Mutations in a minibinder against a polymerase beta nucleotidyltransferase domain

The target is a polymerase beta nucleotidyltransferase domain-containing protein from Gammaproteobacteria.

Target sequence: MTLTGLACYDFVSQLAALPFVEAIWLFGSRARGDHRERSDIDLAIECPSASEAQWQQVLAIVDEADTLLPIDCVRLDEESPQSPLYQAILRDRVPLYRRMTP

Starting binder sequence: QKNLSDAELLKKETTKQFELHLKDYEISIRNLKKEFDSLARKFKKAGGKKKLDYKFYKKYTKQRISRQSRRFIRLTKAFKRFLKLKKANGQ

Backbone model:
Amino acid sequence: MTLTGLACYDFVSQLAALPFVEAIWLFGSRARGDHRERSDIDLAIECPSASEAQWQQVLAIVDEADTLLPIDCVRLDEESPQSPLYQAILRDRVPLYRRMTP
Amino acid sequence: QKNLSDAELLKKETTKQFELHLKDYEISIRNLKKEFDSLARKFKKAGGKKKLDYKFYKKYTKQRISRQSRRFIRLTKAFKRFLKLKKANGQ
């Protein structure tokens, strides 16, 4: 599992610089380690205080990412805990970023 | 070097690799649409609080589809530029 490679992408740093982003998780095949080279990048974002406009800032950064790989971006704090997607994310997720709280 | 320009992407790619990337996006978009249809049928059978969950999933899944479609268009434009560069260089 090569988390360091994804953590060094500039879109991860750009997302982490947003003050309302609390955590960035990798999930899916890349988090499980069973991905192909061209597999999707699957991100789950925790931003519970974000407005819709702030969420659009997240999406704009993802849209502009300098990679040909498909990126899936989930707002985890709005995902229903009962959904299969939420449960799969919690099962597989690996941290790319967590905001430190004093 | 963390960012690649369109020119750098074109230098690093082949026609085959572009075709594989395009196929990957088409599959990703198709799978998201299938996920949306599956969830819509599942939530159509339910009522009450699950109907509210459906409104959330519908909005969210549409945003995911739209994002992948925009990136697919970007890739298609890069591929067209790549093909023009190959023709200009006499193949």

All structures and effects on binding described here are computed predictions, and none has been measured.

1. The first mutation, F56D, replaces an aromatic ring in the binder's third helix with a short acidic side chain. The starting design cannot be placed reliably on the target, so the partners of F56 are unknown. Predicted binding is weaker. The variant's placement is also uncertain, leaving no contacts to explain the result, and the starting design remains the running best.

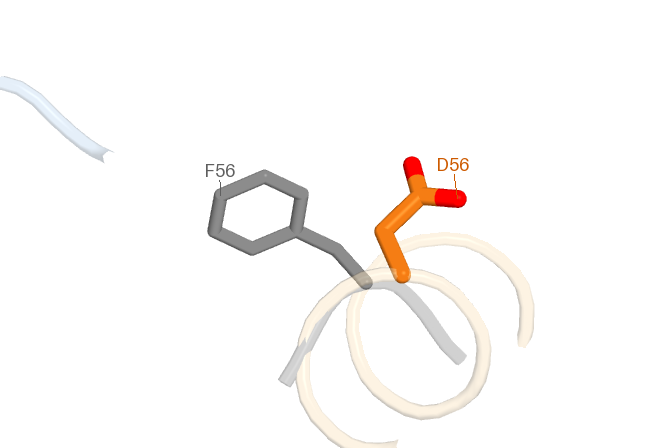
F56D, with the old binder laid onto the new pose, the old side chain gray and the new one orange; target residues, otherwise blue, are too distant to be drawn. In every panel, a dashed line is a polar contact in that particular model; the text follows the consensus of the predictions, so the two can differ.

2. S28P puts proline into the binder's second helix, in place of a serine with no assignable contacts. The variant ranks worse and still lacks a dependable binding mode. Proline cannot donate a backbone hydrogen bond, so it may disturb the helix.

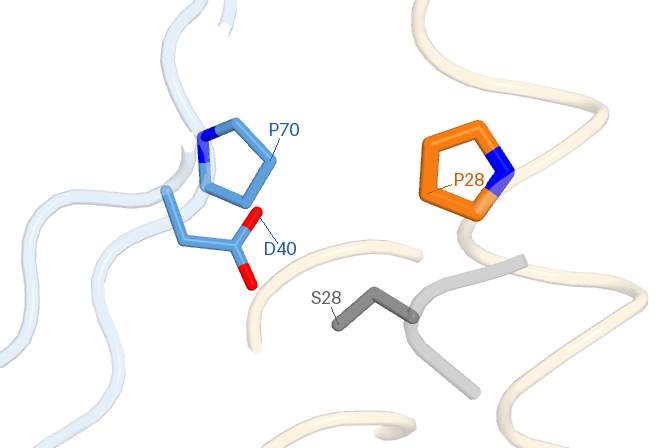
S28P, shown with target residues D40 and P70.

3. R67K exchanges one positive side chain for another in the third helix, where the arginine's partners are undefined. The predicted effect is negative. Lysine has fewer hydrogen-bond donors than arginine, but neither model is certain enough to show whether that matters.

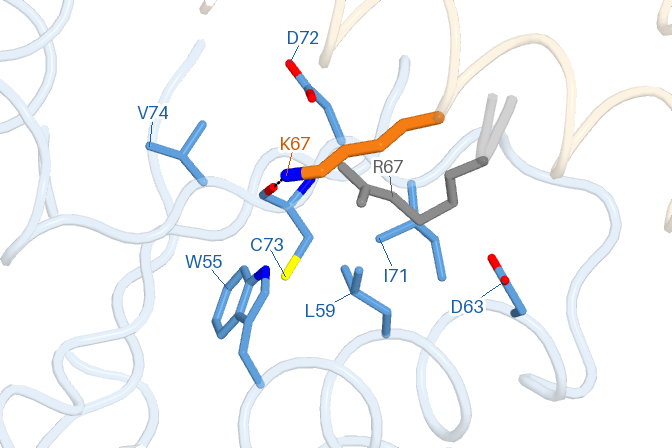
R67K, with target residues including L59, D63, D72 and C73.

4. K59L replaces a third-helix lysine, also without known partners, with hydrophobic leucine. The modelled interaction gets weaker. The binder's position remains unresolved, and so does the cause.

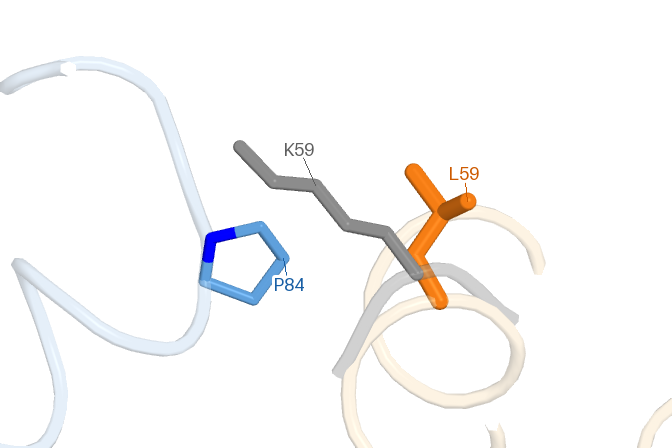
K59L and target P84, with the old binder laid onto the new pose.

5. H21Q trades an imidazole ring in the second helix, whose contacts cannot be read from the starting model, for a flexible amide. The mutation is predicted to be harmful. No reliable complex emerges to suggest why, and the starting design is retained.

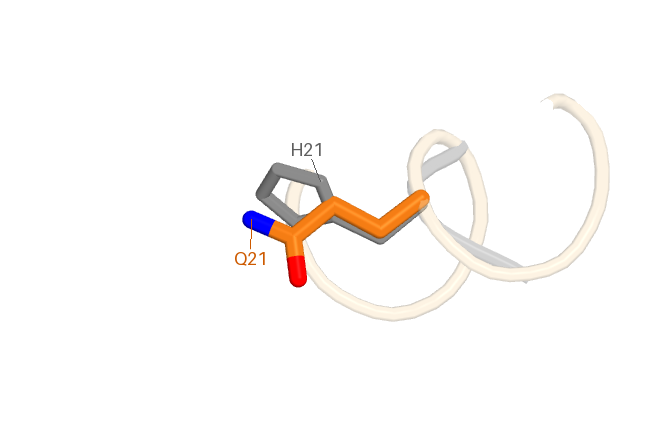
H21Q, with the old binder overlaid on the new pose and no target residue near enough to draw.

6. Q1M substitutes methionine for the polar glutamine at the binder's N terminus, which has no established contacts. Predicted binding is stronger, and this variant becomes the running best. The binder now has a defined placement, yet its M1 makes no consistent contact with the target, so a direct interaction does not explain the gain.

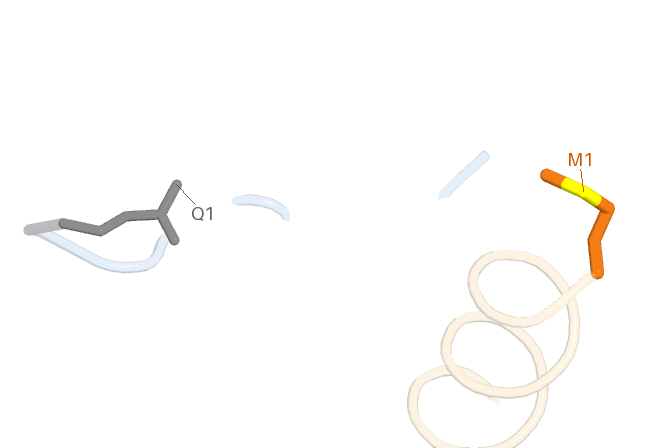
Q1M, with the old binder overlaid on the new pose and no target residue within drawing range.

7. Q68I places a branched hydrophobic residue in the third helix, where the glutamine grazes target D40 and P70. Predicted binding is essentially unchanged, and the mutation is not kept. The isoleucine finds no regular partner; elsewhere, binder L9 settles against target D66 while binder H21 leaves target L69. The glutamine's marginal contacts apparently contribute little.

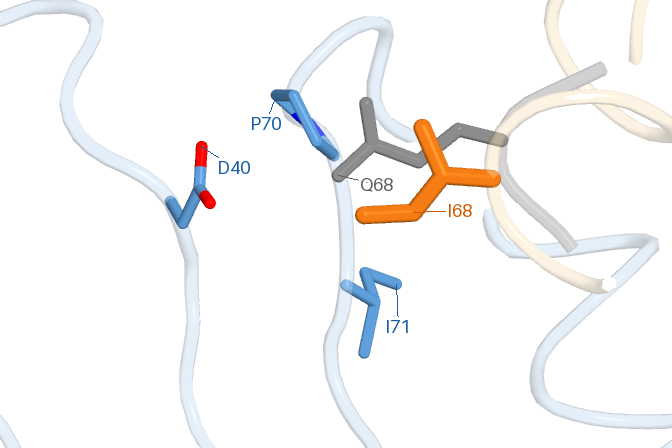
Q68I, shown with target residues D40, P70 and I71.

8. F82S exchanges a large aromatic residue late in the third helix for a small polar one. The phenylalanine has no persistent contact with the target. The change is predicted to be harmless but brings no advantage, so the running best stands. Serine is equally unengaged, suggesting that the position lies outside the working interface.

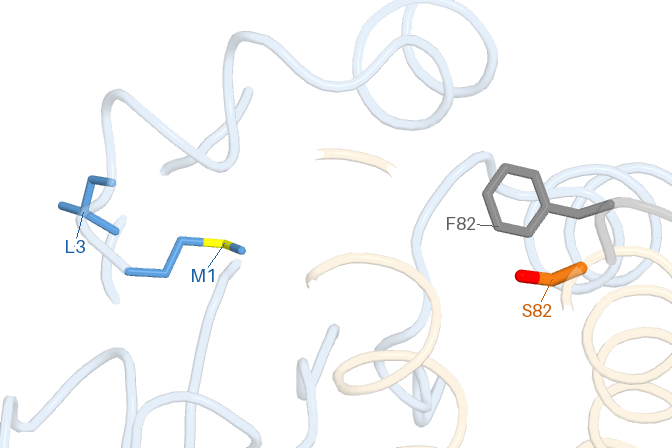
F82S, shown with target residues M1 and L3.

9. R70K alters a third-helix arginine that forms a salt bridge with target D63. The variant ranks about the same and is not adopted. Lysine keeps the bridge and rests against that aspartate, so either positive group seems adequate. Elsewhere, binder L9 meets target D66, while binder H21 and R71 lose their contacts with target L69.

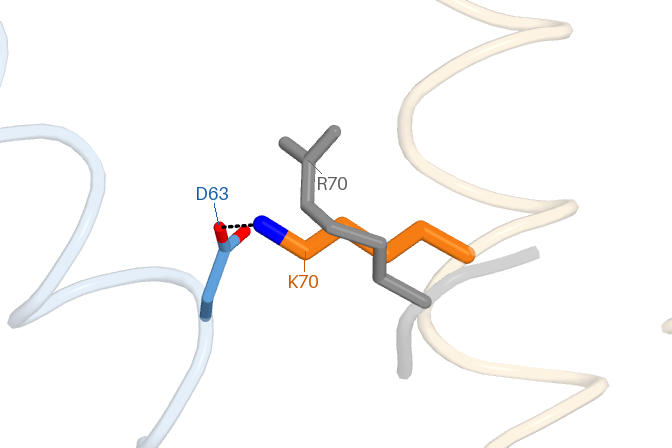
R70K, shown with target residue D63.

10. D24N converts a second-helix aspartate to its neutral amide. The aspartate lies against target R38 and forms a salt bridge with it. The modelled interaction gets weaker, and the binder can no longer be placed with confidence. Because asparagine preserves the size while removing the charge, the pairing with this loop arginine is probably what matters. The aspartate stays.

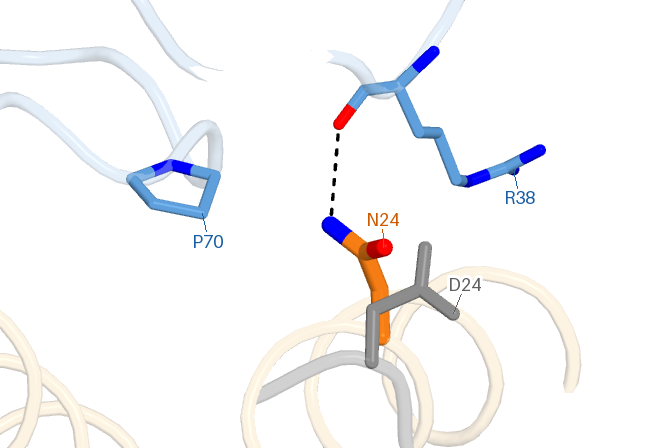
D24N, shown with target residues R38 and P70.

11. R67E reverses a charge in the third helix. In the running best, this arginine forms a salt bridge with target D72 and a hydrogen bond to the backbone of target C73. The predicted effect is negative, and the mutation is dropped. The variant has no reliable placement, but a plausible cause is that glutamate repels target D72 and cannot donate a hydrogen bond to the strand.

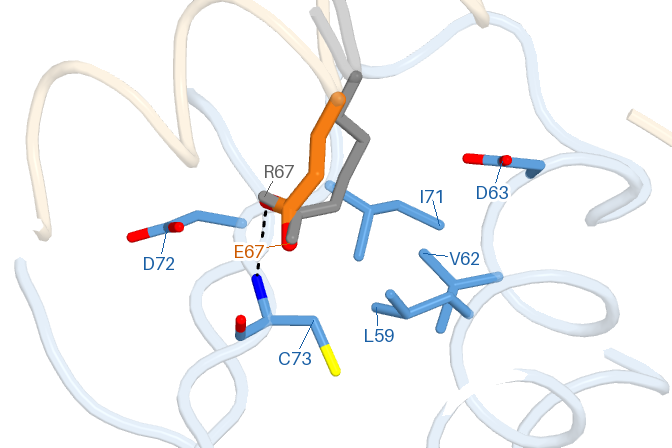
R67E, with target residues including D63, I71, D72 and C73.

12. L85E introduces an acid near the end of the third helix, replacing a leucine that does not consistently reach the target. The predicted effect is neutral, and the running best is unchanged. The glutamate has no lasting partner either. Binder L4 and L9 gain contact with the target loop around D66, and binder R71 loses its bond to the backbone of target V62, with no evident net benefit.

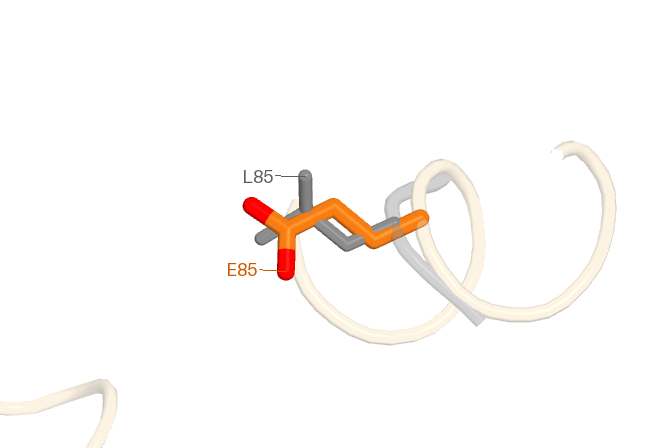
L85E, with the old binder laid onto the new pose and no target residue close enough to appear.

13. D24L puts a hydrophobic side chain in place of the binder aspartate that pairs with target R38. Predicted binding is much weaker, the binding mode becomes uncertain, and the variant is set aside. Like asparagine, leucine cannot form the salt bridge. It is also bulkier and offers the arginine no side-chain hydrogen bond, which may account for the larger penalty.

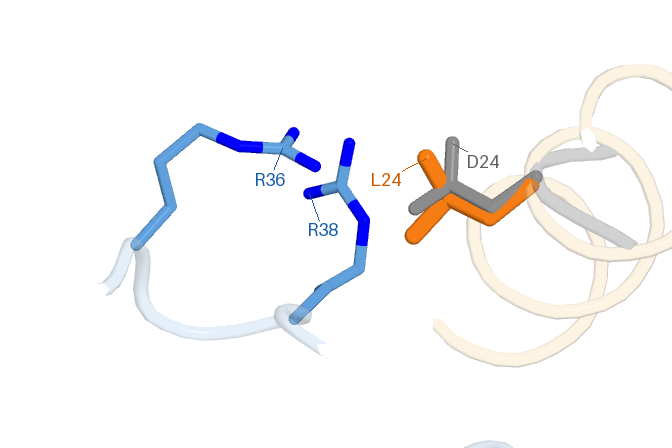
D24L and target residues R36 and R38, with the variant laid onto the earlier design's pose.

14. E13F installs an aromatic ring in the loop after the binder's first helix, where the glutamate has no stable target contact. The modelled interaction gets much stronger, and E13F joins Q1M in the running best. The phenylalanine packs against target L68. Binder M1 and K2 gain backbone hydrogen bonds with target E64, and binder M1 meets target D66, although binder R64 loses its salt bridge to target D72. Covering a hydrophobic loop residue probably helps, as may removing a negative charge near an acidic stretch of the target.

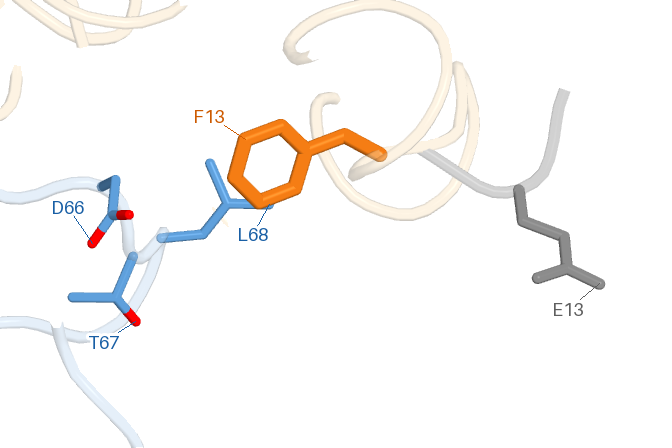
E13F and target residues D66, T67 and L68, with the old binder laid onto the new pose.

15. R67Q substitutes a shorter, neutral amide for the arginine, which now lies against target L59 and forms a salt bridge with target D63. The mutation is predicted to be helpful and is carried forward. Glutamine sits against target C73 and hydrogen-bonds to its backbone. Binder Q63 also gains a bond to that backbone, while binder R74 takes up a salt bridge with target D63. An amide may fit this strand better than a charged group does, consistent with the lysine and glutamate results, although those come from different backgrounds.

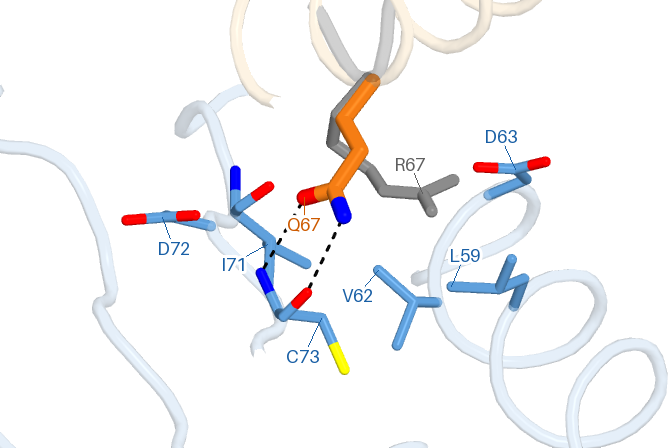
R67Q, with target residues including L59, D63, D72 and C73.

16. R71P places proline within the third helix. The arginine it replaces rests on target D63 and hydrogen-bonds to the backbone of target V62, D63, A65, T67 and L69. The variant ranks far worse and is discarded. Proline only brushes target D63; binder K2 also loses its bond to target E64, and binder F56 parts from target Q82 and P84. The arginine appears to anchor the place where a target helix runs into a loop, though its loss cannot be separated from any distortion that proline causes.

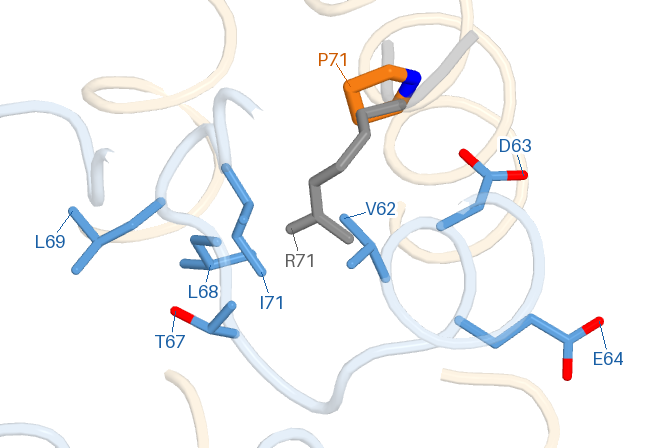
R71P, with target residues including V62, D63, T67 and L69.

17. Q17I makes a second-helix position hydrophobic, replacing a glutamine in light contact with target L68. Predicted binding is weaker, so the glutamine is retained. Isoleucine makes no sustained contact, and the binder shifts. Its M1 and K2 lose their backbone bonds to target E64, and its L4 leaves target D66. Binder K2 instead forms a salt bridge with target E64, while binder L20 and Y25 meet target R38 and L68, respectively. These contacts seem not to compensate, and the cause of the shift is unclear.

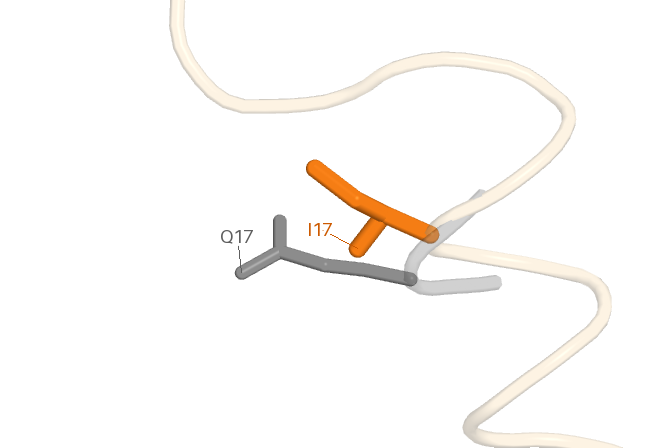
Q17I, with the old binder overlaid on the new pose and no target residue near enough to show.

18. K2N shortens and neutralizes a residue in the binder's N-terminal loop. The lysine lies against target E64 and bonds to it through the backbone. The modelled interaction holds level, and the mutation is not kept. Asparagine preserves the hydrogen bond but not the packing, and binder M1 loses contact with target L68. The useful part of this position is probably its main chain.

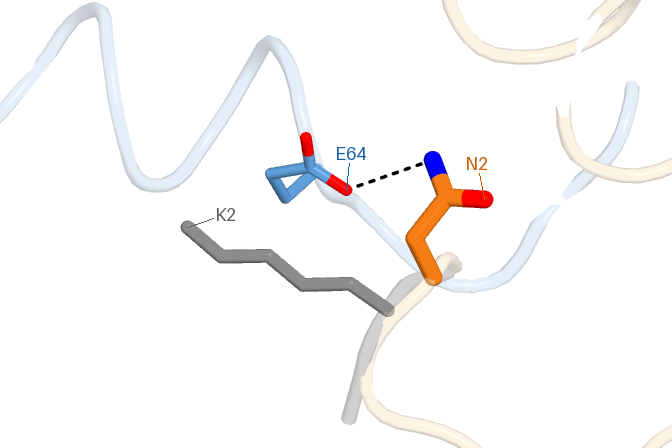
K2N, shown with target residue E64.

19. R74A truncates a third-helix arginine that packs against target D63 and E64 and forms salt bridges with both. The change is predicted to be harmless, though it does not displace the running best. Alanine scarcely reaches either acid. Binder K12 gains a salt bridge to target D66 and binder L20 meets target R38, while binder Q68 leaves target P70. The new contacts may offset the loss, or binder R70 and R71 may already engage this acidic patch sufficiently.

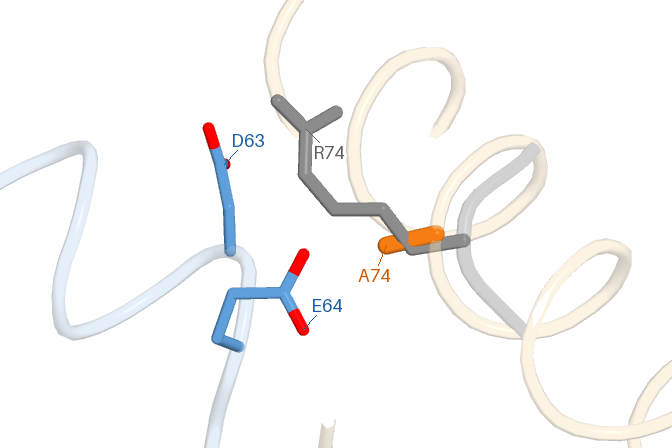
R74A, shown with target residues D63 and E64.

The best design overall carries Q1M, E13F and R67Q. Its predicted binding is much stronger than that of the starting design, and its interface is modelled with confidence.

Final binder sequence: MKNLSDAELLKKFTTKQFELHLKDYEISIRNLKKEFDSLARKFKKAGGKKKLDYKFYKKYTKQRISQQSRRFIRLTKAFKRFLKLKKANGQ

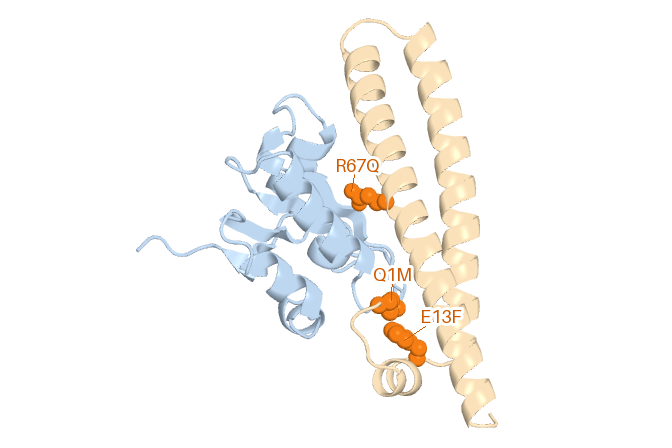
The whole final complex, with the target pale blue, the binder pale orange and the side chains that differ from the start as orange spheres.

Against this target, the predictions favor a binder that combines hydrogen bonds to the target's backbone with hydrophobic cover for target L68. They favor arginine at binder position 71 to engage the target backbone between V62 and L69, neutral glutamine at binder position 67 beside target C73, and phenylalanine at binder position 13 over target L68. Binder position 24 is best left as aspartate, opposite target R38. Methionine is preferred to glutamine at binder position 1, although its contacts appear only after E13F. In the final model, binder F18, H21, Y25 and L75 also gather around target L68, binder F56 and Y57 meet target P84, and binder Y60 bonds to target D72, but no trial isolates the value of these contacts.

The predictions disfavor removing the charge at binder position 24, placing an acid at 67, introducing isoleucine at 17, and putting proline into the helices at 28 or 71. The mutations tried at binder positions 21, 56 and 59 are also unfavorable, though without a structural explanation. Binder positions 2, 68, 70, 74, 82 and 85 each tolerate the substitution tested. The contrast between binder D24 and R74 shows that a modelled salt bridge alone does not establish how much a residue contributes to predicted binding.